Engineer: The target is a fascin domain-containing protein from Photorhabdus.

Target sequence: MGLPNITIALQADNNLYLSRVDLAGVQYIEAVKSAIDIYSRYKLIQLGTNKIALLADNGLYLSRITRTGGDYIEAAKSSIDVYSTFTVEDVM

Starting nanobody, numbered sequentially: QVQLVESGGGLVQAGGSLRLSCAASGSISNILQMGWYRQAPGKQRELVAAIIKGGNTVYADSVKGRFTISRDNAKNTVYLQMNSLKPGDTAVYYCNLLKNDRGDLPDYWGQGTQVTVSS

This is the structural model for those sequences.
Amino acid sequence: MGLPNITIALQADNNLYLSRVDLAGVQYIEAVKSAIDIYSRYKLIQLGTNKIALLADNGLYLSRITRTGGDYIEAAKSSIDVYSTFTVEDVM
Amino acid sequence: QVQLVESGGGLVQAGGSLRLSCAASGSISNILQMGWYRQAPGKQRELVAAIIKGGNTVYADSVKGRFTISRDNAKNTVYLQMNSLKPGDTAVYYCNLLKNDRGDLPDYWGQGTQVTVSS
């Protein structure tokens, strides 16, 4: 699957956009924005057939980070690693 | 509408302890962060400690090991235990609450409580 290198927004099922939110310096991704702004835009980076990374407005990649209470998605990595690599699946 | 009421500030000698409290009331659902910031004269307001998602805590480097933040969820109250106080901790301490209000992220601030640490 070839995806273009474009800037995207991601609308969740609650009709709110995923956005970077700064909580005491921790850069969480939350489904909280009613309109697209700079915090809810991500550069889509193709890494392979079905692998992507998402670059946030702060210049950091979205990544899975484990903290108390579970796993979170944060705009936290300056380079792409296994935790900042997402698989795109065509689910029909 | 959220109201934040701080208490517990005062004058203390270096090496001493204080415990700050901040009680939140009003429309306090969907809290993302509660915490403490401080501002000394002529300086920018800086983070001291916060409780964020999942109960995770964040501390400024200058207070790690000396200050402890905790929260009583039933009372919507956050506490800051300040031990081994130094003159450099002298500041107005502000309680802060950030919540998610359906695509708006209002943050609320208390009026501040003075902490003065004498040598």
């Amino acid at each position: 699957m070839g995806l273009p290198n474009i800037t995207i927004a991601l609308q969740a099922d609650n009709n709110l956009y995923l956005s970077r939110v700064d909580l005491a310096g921790v850069q969480y991704i939350e489904a909280v924005k009613s309109a697209i702004d700079i915090y809810s835009r991500y550069k889509l980076i193709q890494l392979g057939t079905n692998k992507i990374a998402l670059l946030a407005d702060n210049g950091l990649y979205l990544s899975r980070i484990t903290r108390t209470g579970g796993d979170y998605i944060e705009a936290a990595k300056s380079s792409i690693d296994v935790y900042s690599t997402f698989t795109v699946e065509d689910v029909m | 509408q959220v109201q934040l009421v701080e208490s517990g500030g005062g004058l203390v000698q270096a090496g001493g302890s204080l415990r700050l409290s901040c009680a939140a009331s009003g429309s306090i659902s969907n809290i993302l962060q509660m915490g403490w910031y401080r501002q000394a004269p002529g300086k920018q307001r800086e983070l001291v400690a916060a409780i964020i998602k999942g109960g995770n805590t964040v501390y400024a480097d200058s207070v790690k090991g000396r200050f402890t933040i905790s929260r009583d969820n039933a009372k919507n109250t956050v506490y800051l235990q300040m031990n081994s106080l130094k003159p450099g901790d002298t500041a107005v301490y502000y309680c802060n609450l950030l919540k998610n209000d359906r695509g708006d992220l209002p943050d609320y601030w208390g009026q501040g409580t003075q902490v003065t640490v004498s040598s």

Analyst: All structures and binding effects here are computed, not measured, and may be mistaken.

Engineer: Tell me plainly: do Asn56→Ser and Leu98→Arg in the binder help or harm binding?

Analyst: Neither, really, in the prediction, so the parent stays. In CDR2, Ser56 keeps a hydrogen bond to the target's Thr68 backbone but loses Asn56's other contacts with Arg67 and Thr68. In CDR3, Arg98 bonds to the target's Asp22 backbone, which leucine only brushed. Loss and gain may cancel.

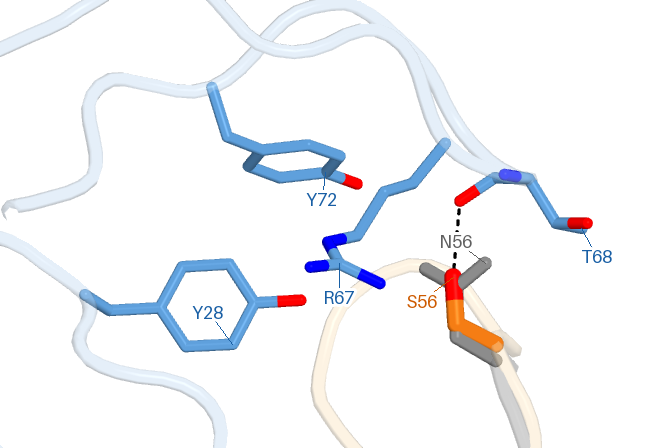
Asn56→Ser near Arg67 and Thr68, with the old side chain gray, the new one orange and target residues blue. Here and below, any dashes link polar atoms that lie close in one sampled model; the text counts only contacts that most of the models share.

Engineer: Do Lys53→Arg, Asn56→Lys and Leu98→Ile leave the target bound more firmly than the parent does?

Analyst: No, less firmly, as modelled, and no reliable pose emerges. In the parent, CDR2's Lys53 lies against the target's Leu23, Tyr28 and Tyr72 and forms a salt bridge with Glu30. Lys56 might be repelled by the target's Arg67, but that is inference.

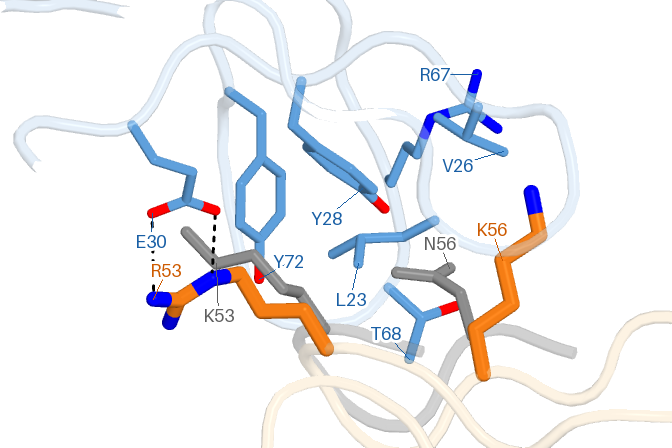
Lys53→Arg and Asn56→Lys near Glu30 and Arg67.

Engineer: Does Asn56→Met with Leu98→Ile make the binder stick better?

Analyst: Yes, predicted binding improves, making this the parent. Met56 gives up the hydrogen bonds to Thr68 but rests against the target's Arg67, while Ile98 settles onto its Leu23. Nonpolar packing may be the gain, though neither change is isolated.

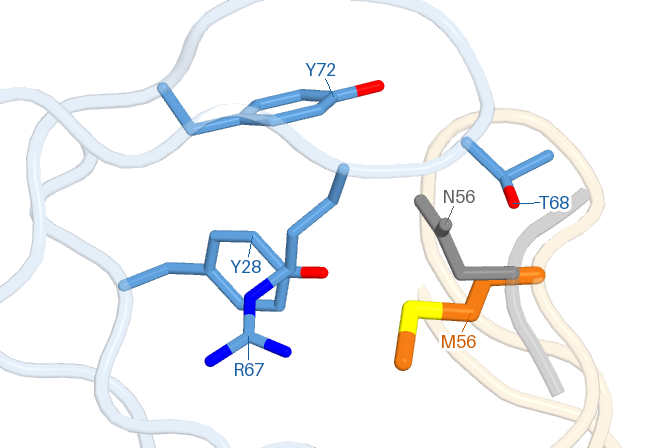
Asn56→Met near Arg67 and Thr68.

Engineer: Do Ile52→Ser and Gly103→Ala help or harm?

Analyst: They harm predicted binding, and the pose shifts. CDR2's Ile52 covers the target's Leu23, Val26 and Tyr28, whereas small, polar serine reaches only Tyr28. In CDR3, Ala103 loses glycine's backbone hydrogen bond to the target's Val32. Either loss could matter.

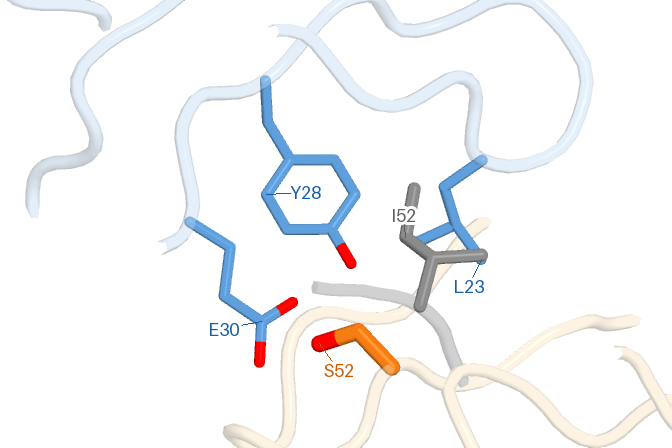
Ile52→Ser near Leu23 and Tyr28, with the old binder laid onto the new pose.

Engineer: Is the grip firmer with Lys53→Arg, Met56→Lys and Pro106→Val?

Analyst: No, it is predicted to be weaker, with no trustworthy pose. CDR3's Pro106 has no lasting target contact to lose. Lysine again sits at a position facing the target's Arg67, but again it comes with Arg53, so the cause is unresolved.

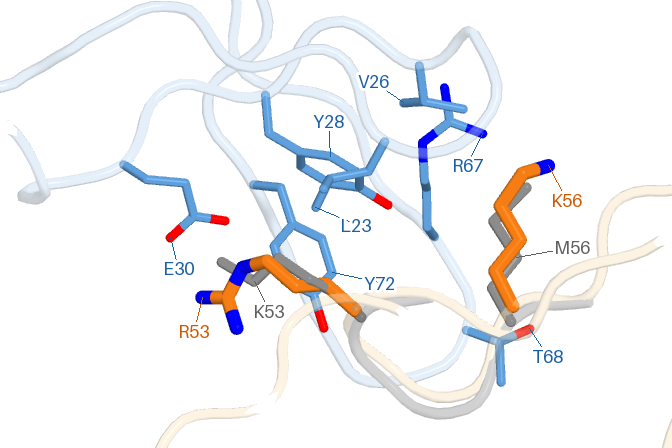
Lys53→Arg and Met56→Lys near Glu30 and Arg67.

Engineer: Do Met56→Asp and Asn100→Gln improve binding?

Analyst: No, modelled binding worsens. Despite its opposite charge, Asp56 only grazes the target's Arg67 and Thr68, giving up methionine's packing. Gln100 in CDR3 still meets the target's Val32, but Gly103's backbone bond to that residue disappears.

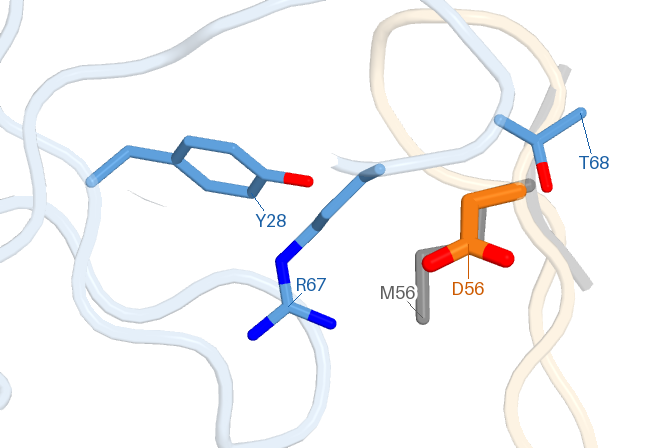
Met56→Asp near Arg67 and Thr68.

Engineer: Are Lys53→Arg and Asp104→Ile a help or a harm?

Analyst: A harm, the prediction says. Arg53 keeps the target's Tyr28 and the Glu30 salt bridge but loses Leu23 and Tyr72. Ile104 skims the target's Val32 as aspartate did, and Gly103's bond goes, perhaps because a branched neighbour constrains CDR3.

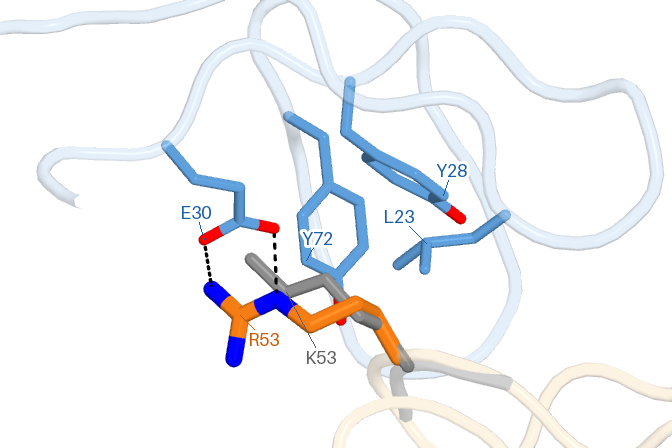
Lys53→Arg among Leu23, Tyr28, Glu30 and Tyr72.

Engineer: Do Gly103→Pro and Leu105→Gln hold the target more firmly?

Analyst: No, far less firmly in the model, and the pose is uncertain. Proline stiffens the backbone and lacks the amide hydrogen, which could break the bond to the target's Val32. Glutamine puts a polar group where Leu105 covers the target's Val21 and Val32.

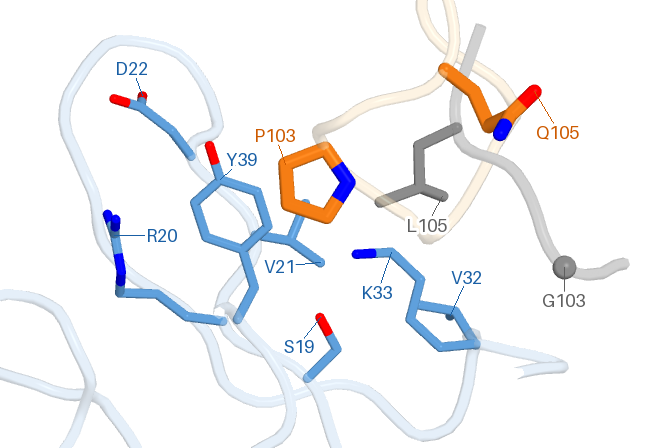
Gly103→Pro and Leu105→Gln near Val21 and Val32, with the variant laid onto the earlier pose.

Engineer: Does Gly103→Asn alone make it stick better?

Analyst: No, predicted binding stays roughly level, and the parent remains. The backbone bond to the target's Val32 gives way to one with Ser34, so glycine itself seems dispensable.

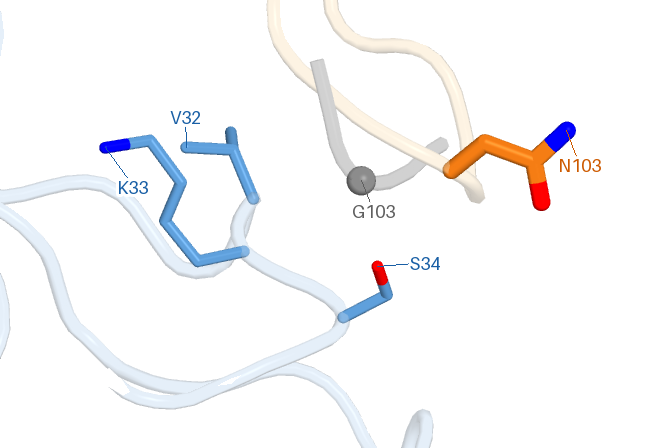
Gly103→Asn near Val32 and Ser34.

Engineer: Do Asp101→Ser, Arg102→Tyr and Asp104→Gly help or harm?

Analyst: They help, as computed, and all are carried forward. Tyr102 leans on the target's Leu16, which arginine scarcely reached, and Gly104 gains a backbone bond with its Val32. Position 101 still makes no stable contact. Shedding charges beside this nonpolar patch may contribute, but the credit can't be divided.

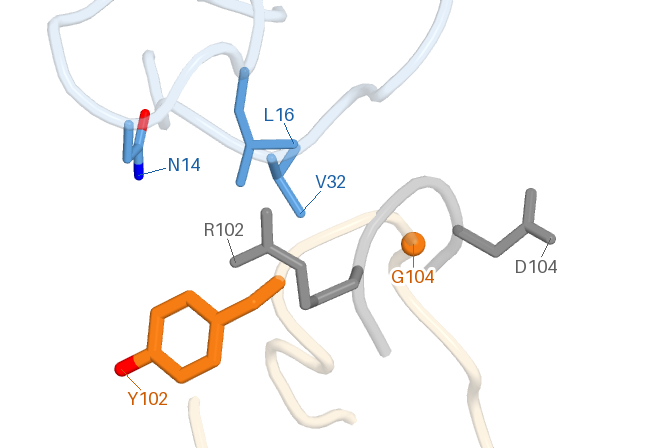
Arg102→Tyr and Asp104→Gly near Leu16 and Val32.

Engineer: Does Asn100→Tyr give a firmer hold?

Analyst: No, the modelled hold is about as firm, so Asn100 stays. The ring lies against the target's Val32, as asparagine does, and finds no new partner.

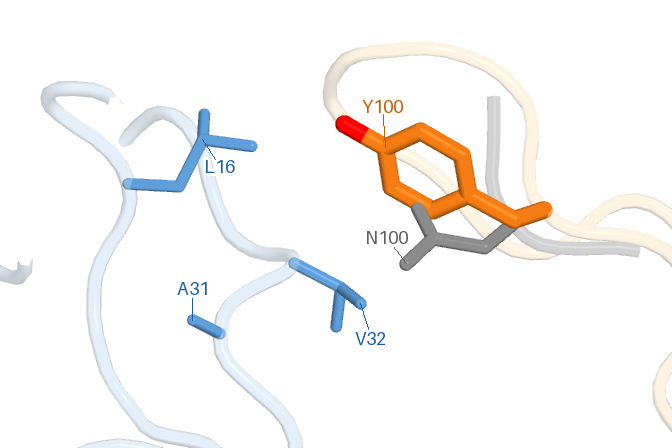
Asn100→Tyr near Leu16, Ala31 and Val32.

Engineer: Does Pro106→Glu improve binding?

Analyst: Yes, in the prediction, and it joins the parent. Neither residue has a steady target contact, so I infer that replacing proline lets CDR3 resettle. Asn100 now bonds to the target's Ala31 backbone and Leu105 pairs with Val32's backbone, while Gly104's bond and Tyr102's packing on Leu16 are lost.

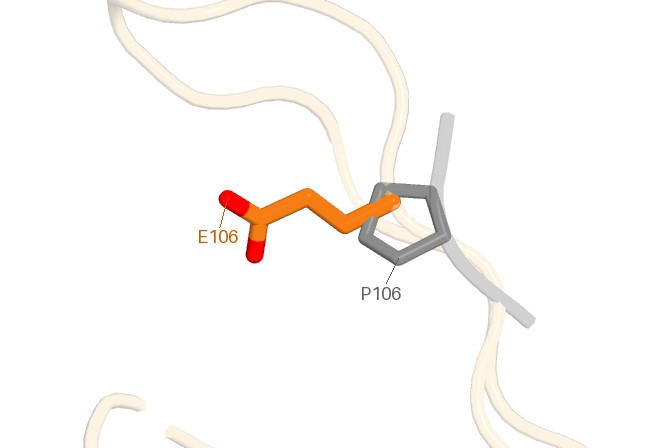
Pro106→Glu, with no target residue close enough to draw.

Engineer: Does Ser101→Ile help or harm?

Analyst: It harms modelled binding. Serine brushes the target's Leu16, while isoleucine finds no lasting partner. Gly104 regains its bond to the target's Val32, but Asn100 loses Ala31, and Leu105 loses both its bond and its packing with Val32. The bulkier side chain apparently rearranges the loop.

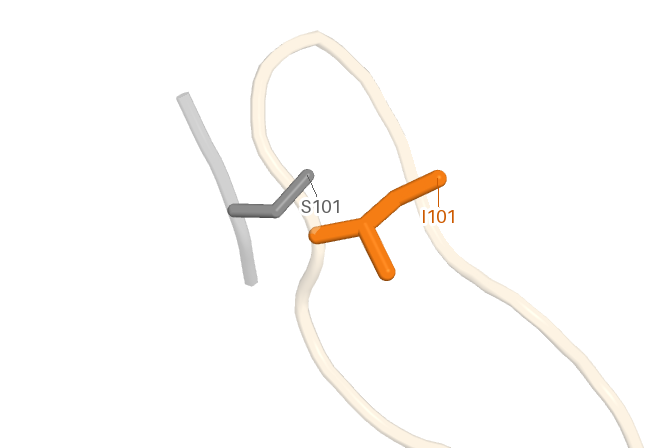
Ser101→Ile, with no target residue close enough to draw.

Engineer: Is the target bound more firmly with Met56→His?

Analyst: No, less firmly, by the prediction. Met56 now lies along both Arg67 and Thr68 of the target, and histidine hardly reaches either. A polar ring probably follows that surface less well than a flexible, nonpolar chain.

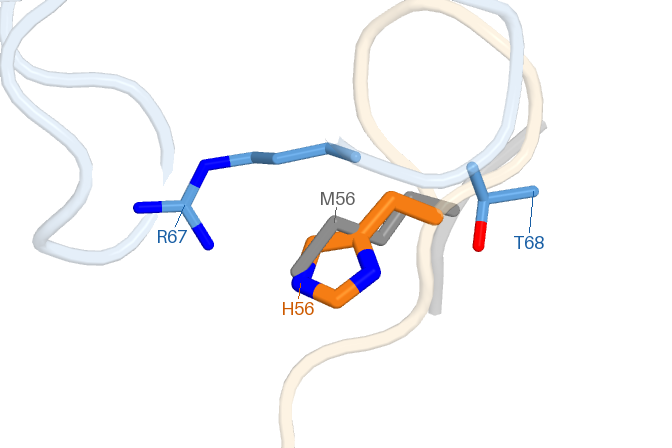
Met56→His beside Arg67 and Thr68.

Engineer: Do Met56→Phe and Val58→Thr make it stick better?

Analyst: No, computed binding gets worse. Phe56 keeps the target's Arg67 but loses Thr68. Further along CDR2, the more polar Thr58 loosens valine's contact with the target's Ala24, and Lys53 slips off Leu23. Either change could be responsible.

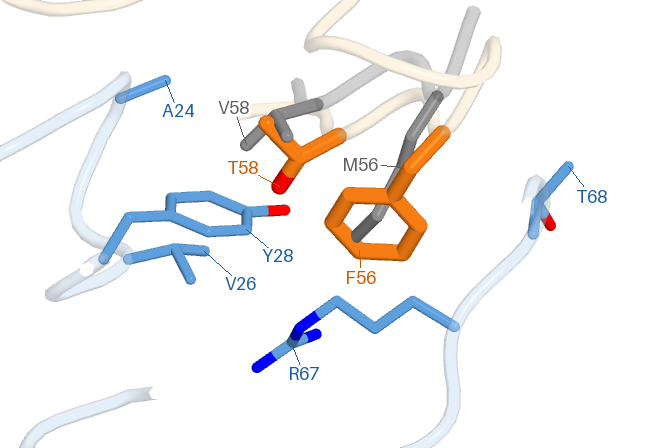
Met56→Phe and Val58→Thr near Arg67, Thr68 and Ala24.

Engineer: Does Lys53→Arg by itself help or harm?

Analyst: Neither, really, as predicted, so lysine stays. Arginine keeps the salt bridge to the target's Glu30 and the packing against Leu23, Tyr28 and Tyr72. That points to its companion changes in the earlier steps, although the parent has since changed.

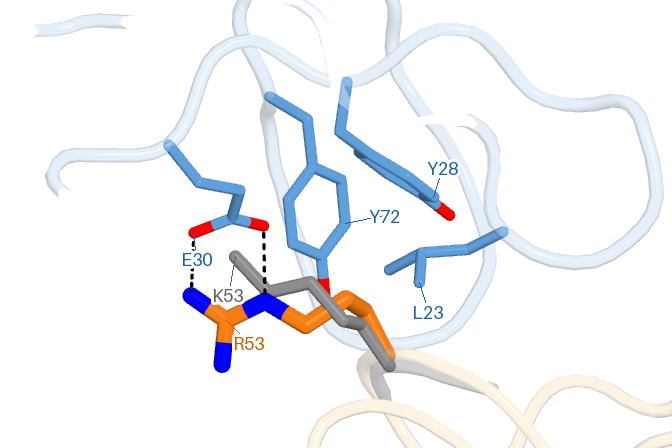
Lys53→Arg among Leu23, Tyr28, Glu30 and Tyr72.

Engineer: Do Asn100→Tyr and Tyr102→Arg bind the target more firmly?

Analyst: Yes, more firmly in the model, and both are kept. Tyr100 gives up the bond to the target's Ala31 but spans Leu16 and Val32, while Arg102 only skims Leu16, as Tyr102 did. Gly103 gains a bond to the target's Ser34, and Leu105 reaches Lys33. Tyr100 made little difference earlier, so its value may depend on Arg102 or the resettled loop.

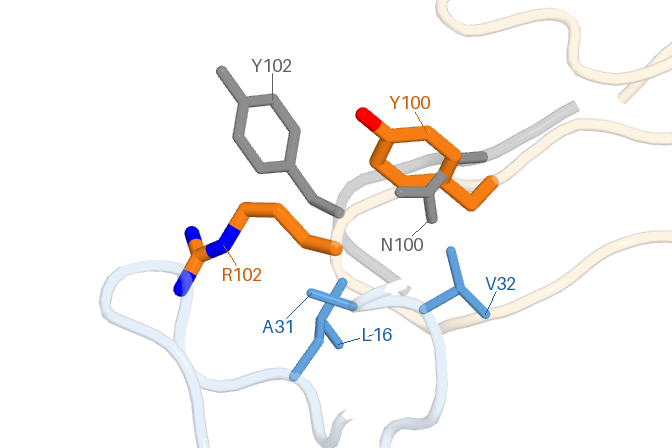
Asn100→Tyr and Tyr102→Arg near Leu16, Ala31 and Val32.

Engineer: Which design is best overall?

Analyst: That last one, with a confidently modelled interface and far better predicted binding than the start. It carries Asn56→Met, Leu98→Ile, Asn100→Tyr, Asp101→Ser, Asp104→Gly and Pro106→Glu.

Final sequence: QVQLVESGGGLVQAGGSLRLSCAASGSISNILQMGWYRQAPGKQRELVAAIIKGGMTVYADSVKGRFTISRDNAKNTVYLQMNSLKPGDTAVYYCNLIKYSRGGLEDYWGQGTQVTVSS

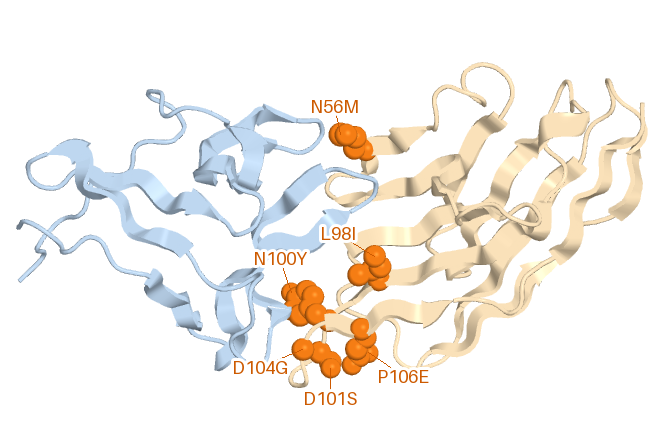
The final complex, with the target pale blue, the binder pale orange and side chains differing from the start as orange spheres.

Engineer: What does this target want from a binder?

Analyst: The predictions favor nonpolar cover of the target's Leu23, Ala24, Val26 and Tyr28, supplied by the binder's Leu32, Leu47, Ile52, Val58 and Ile98, with Gln33 bonding to Ala24's backbone. Binder position 53 suits a long, positive side chain paired with the target's Glu30, and 56 suits flexible methionine along Arg67 and Thr68.

In CDR3, they favor Tyr100 and Leu105 over the target's Leu16, Val21 and Val32, plus backbone bonds to Val32 and Ser34. Small residues at binder positions 101 and 104, and glutamate in place of proline at 106, appear to accommodate that fit.

They disfavor histidine at 56 and isoleucine at 101. Charged residues or phenylalanine at 56, polar replacements at 52, 58 or 105, and proline at 103 also look risky, though these appear only alongside other changes.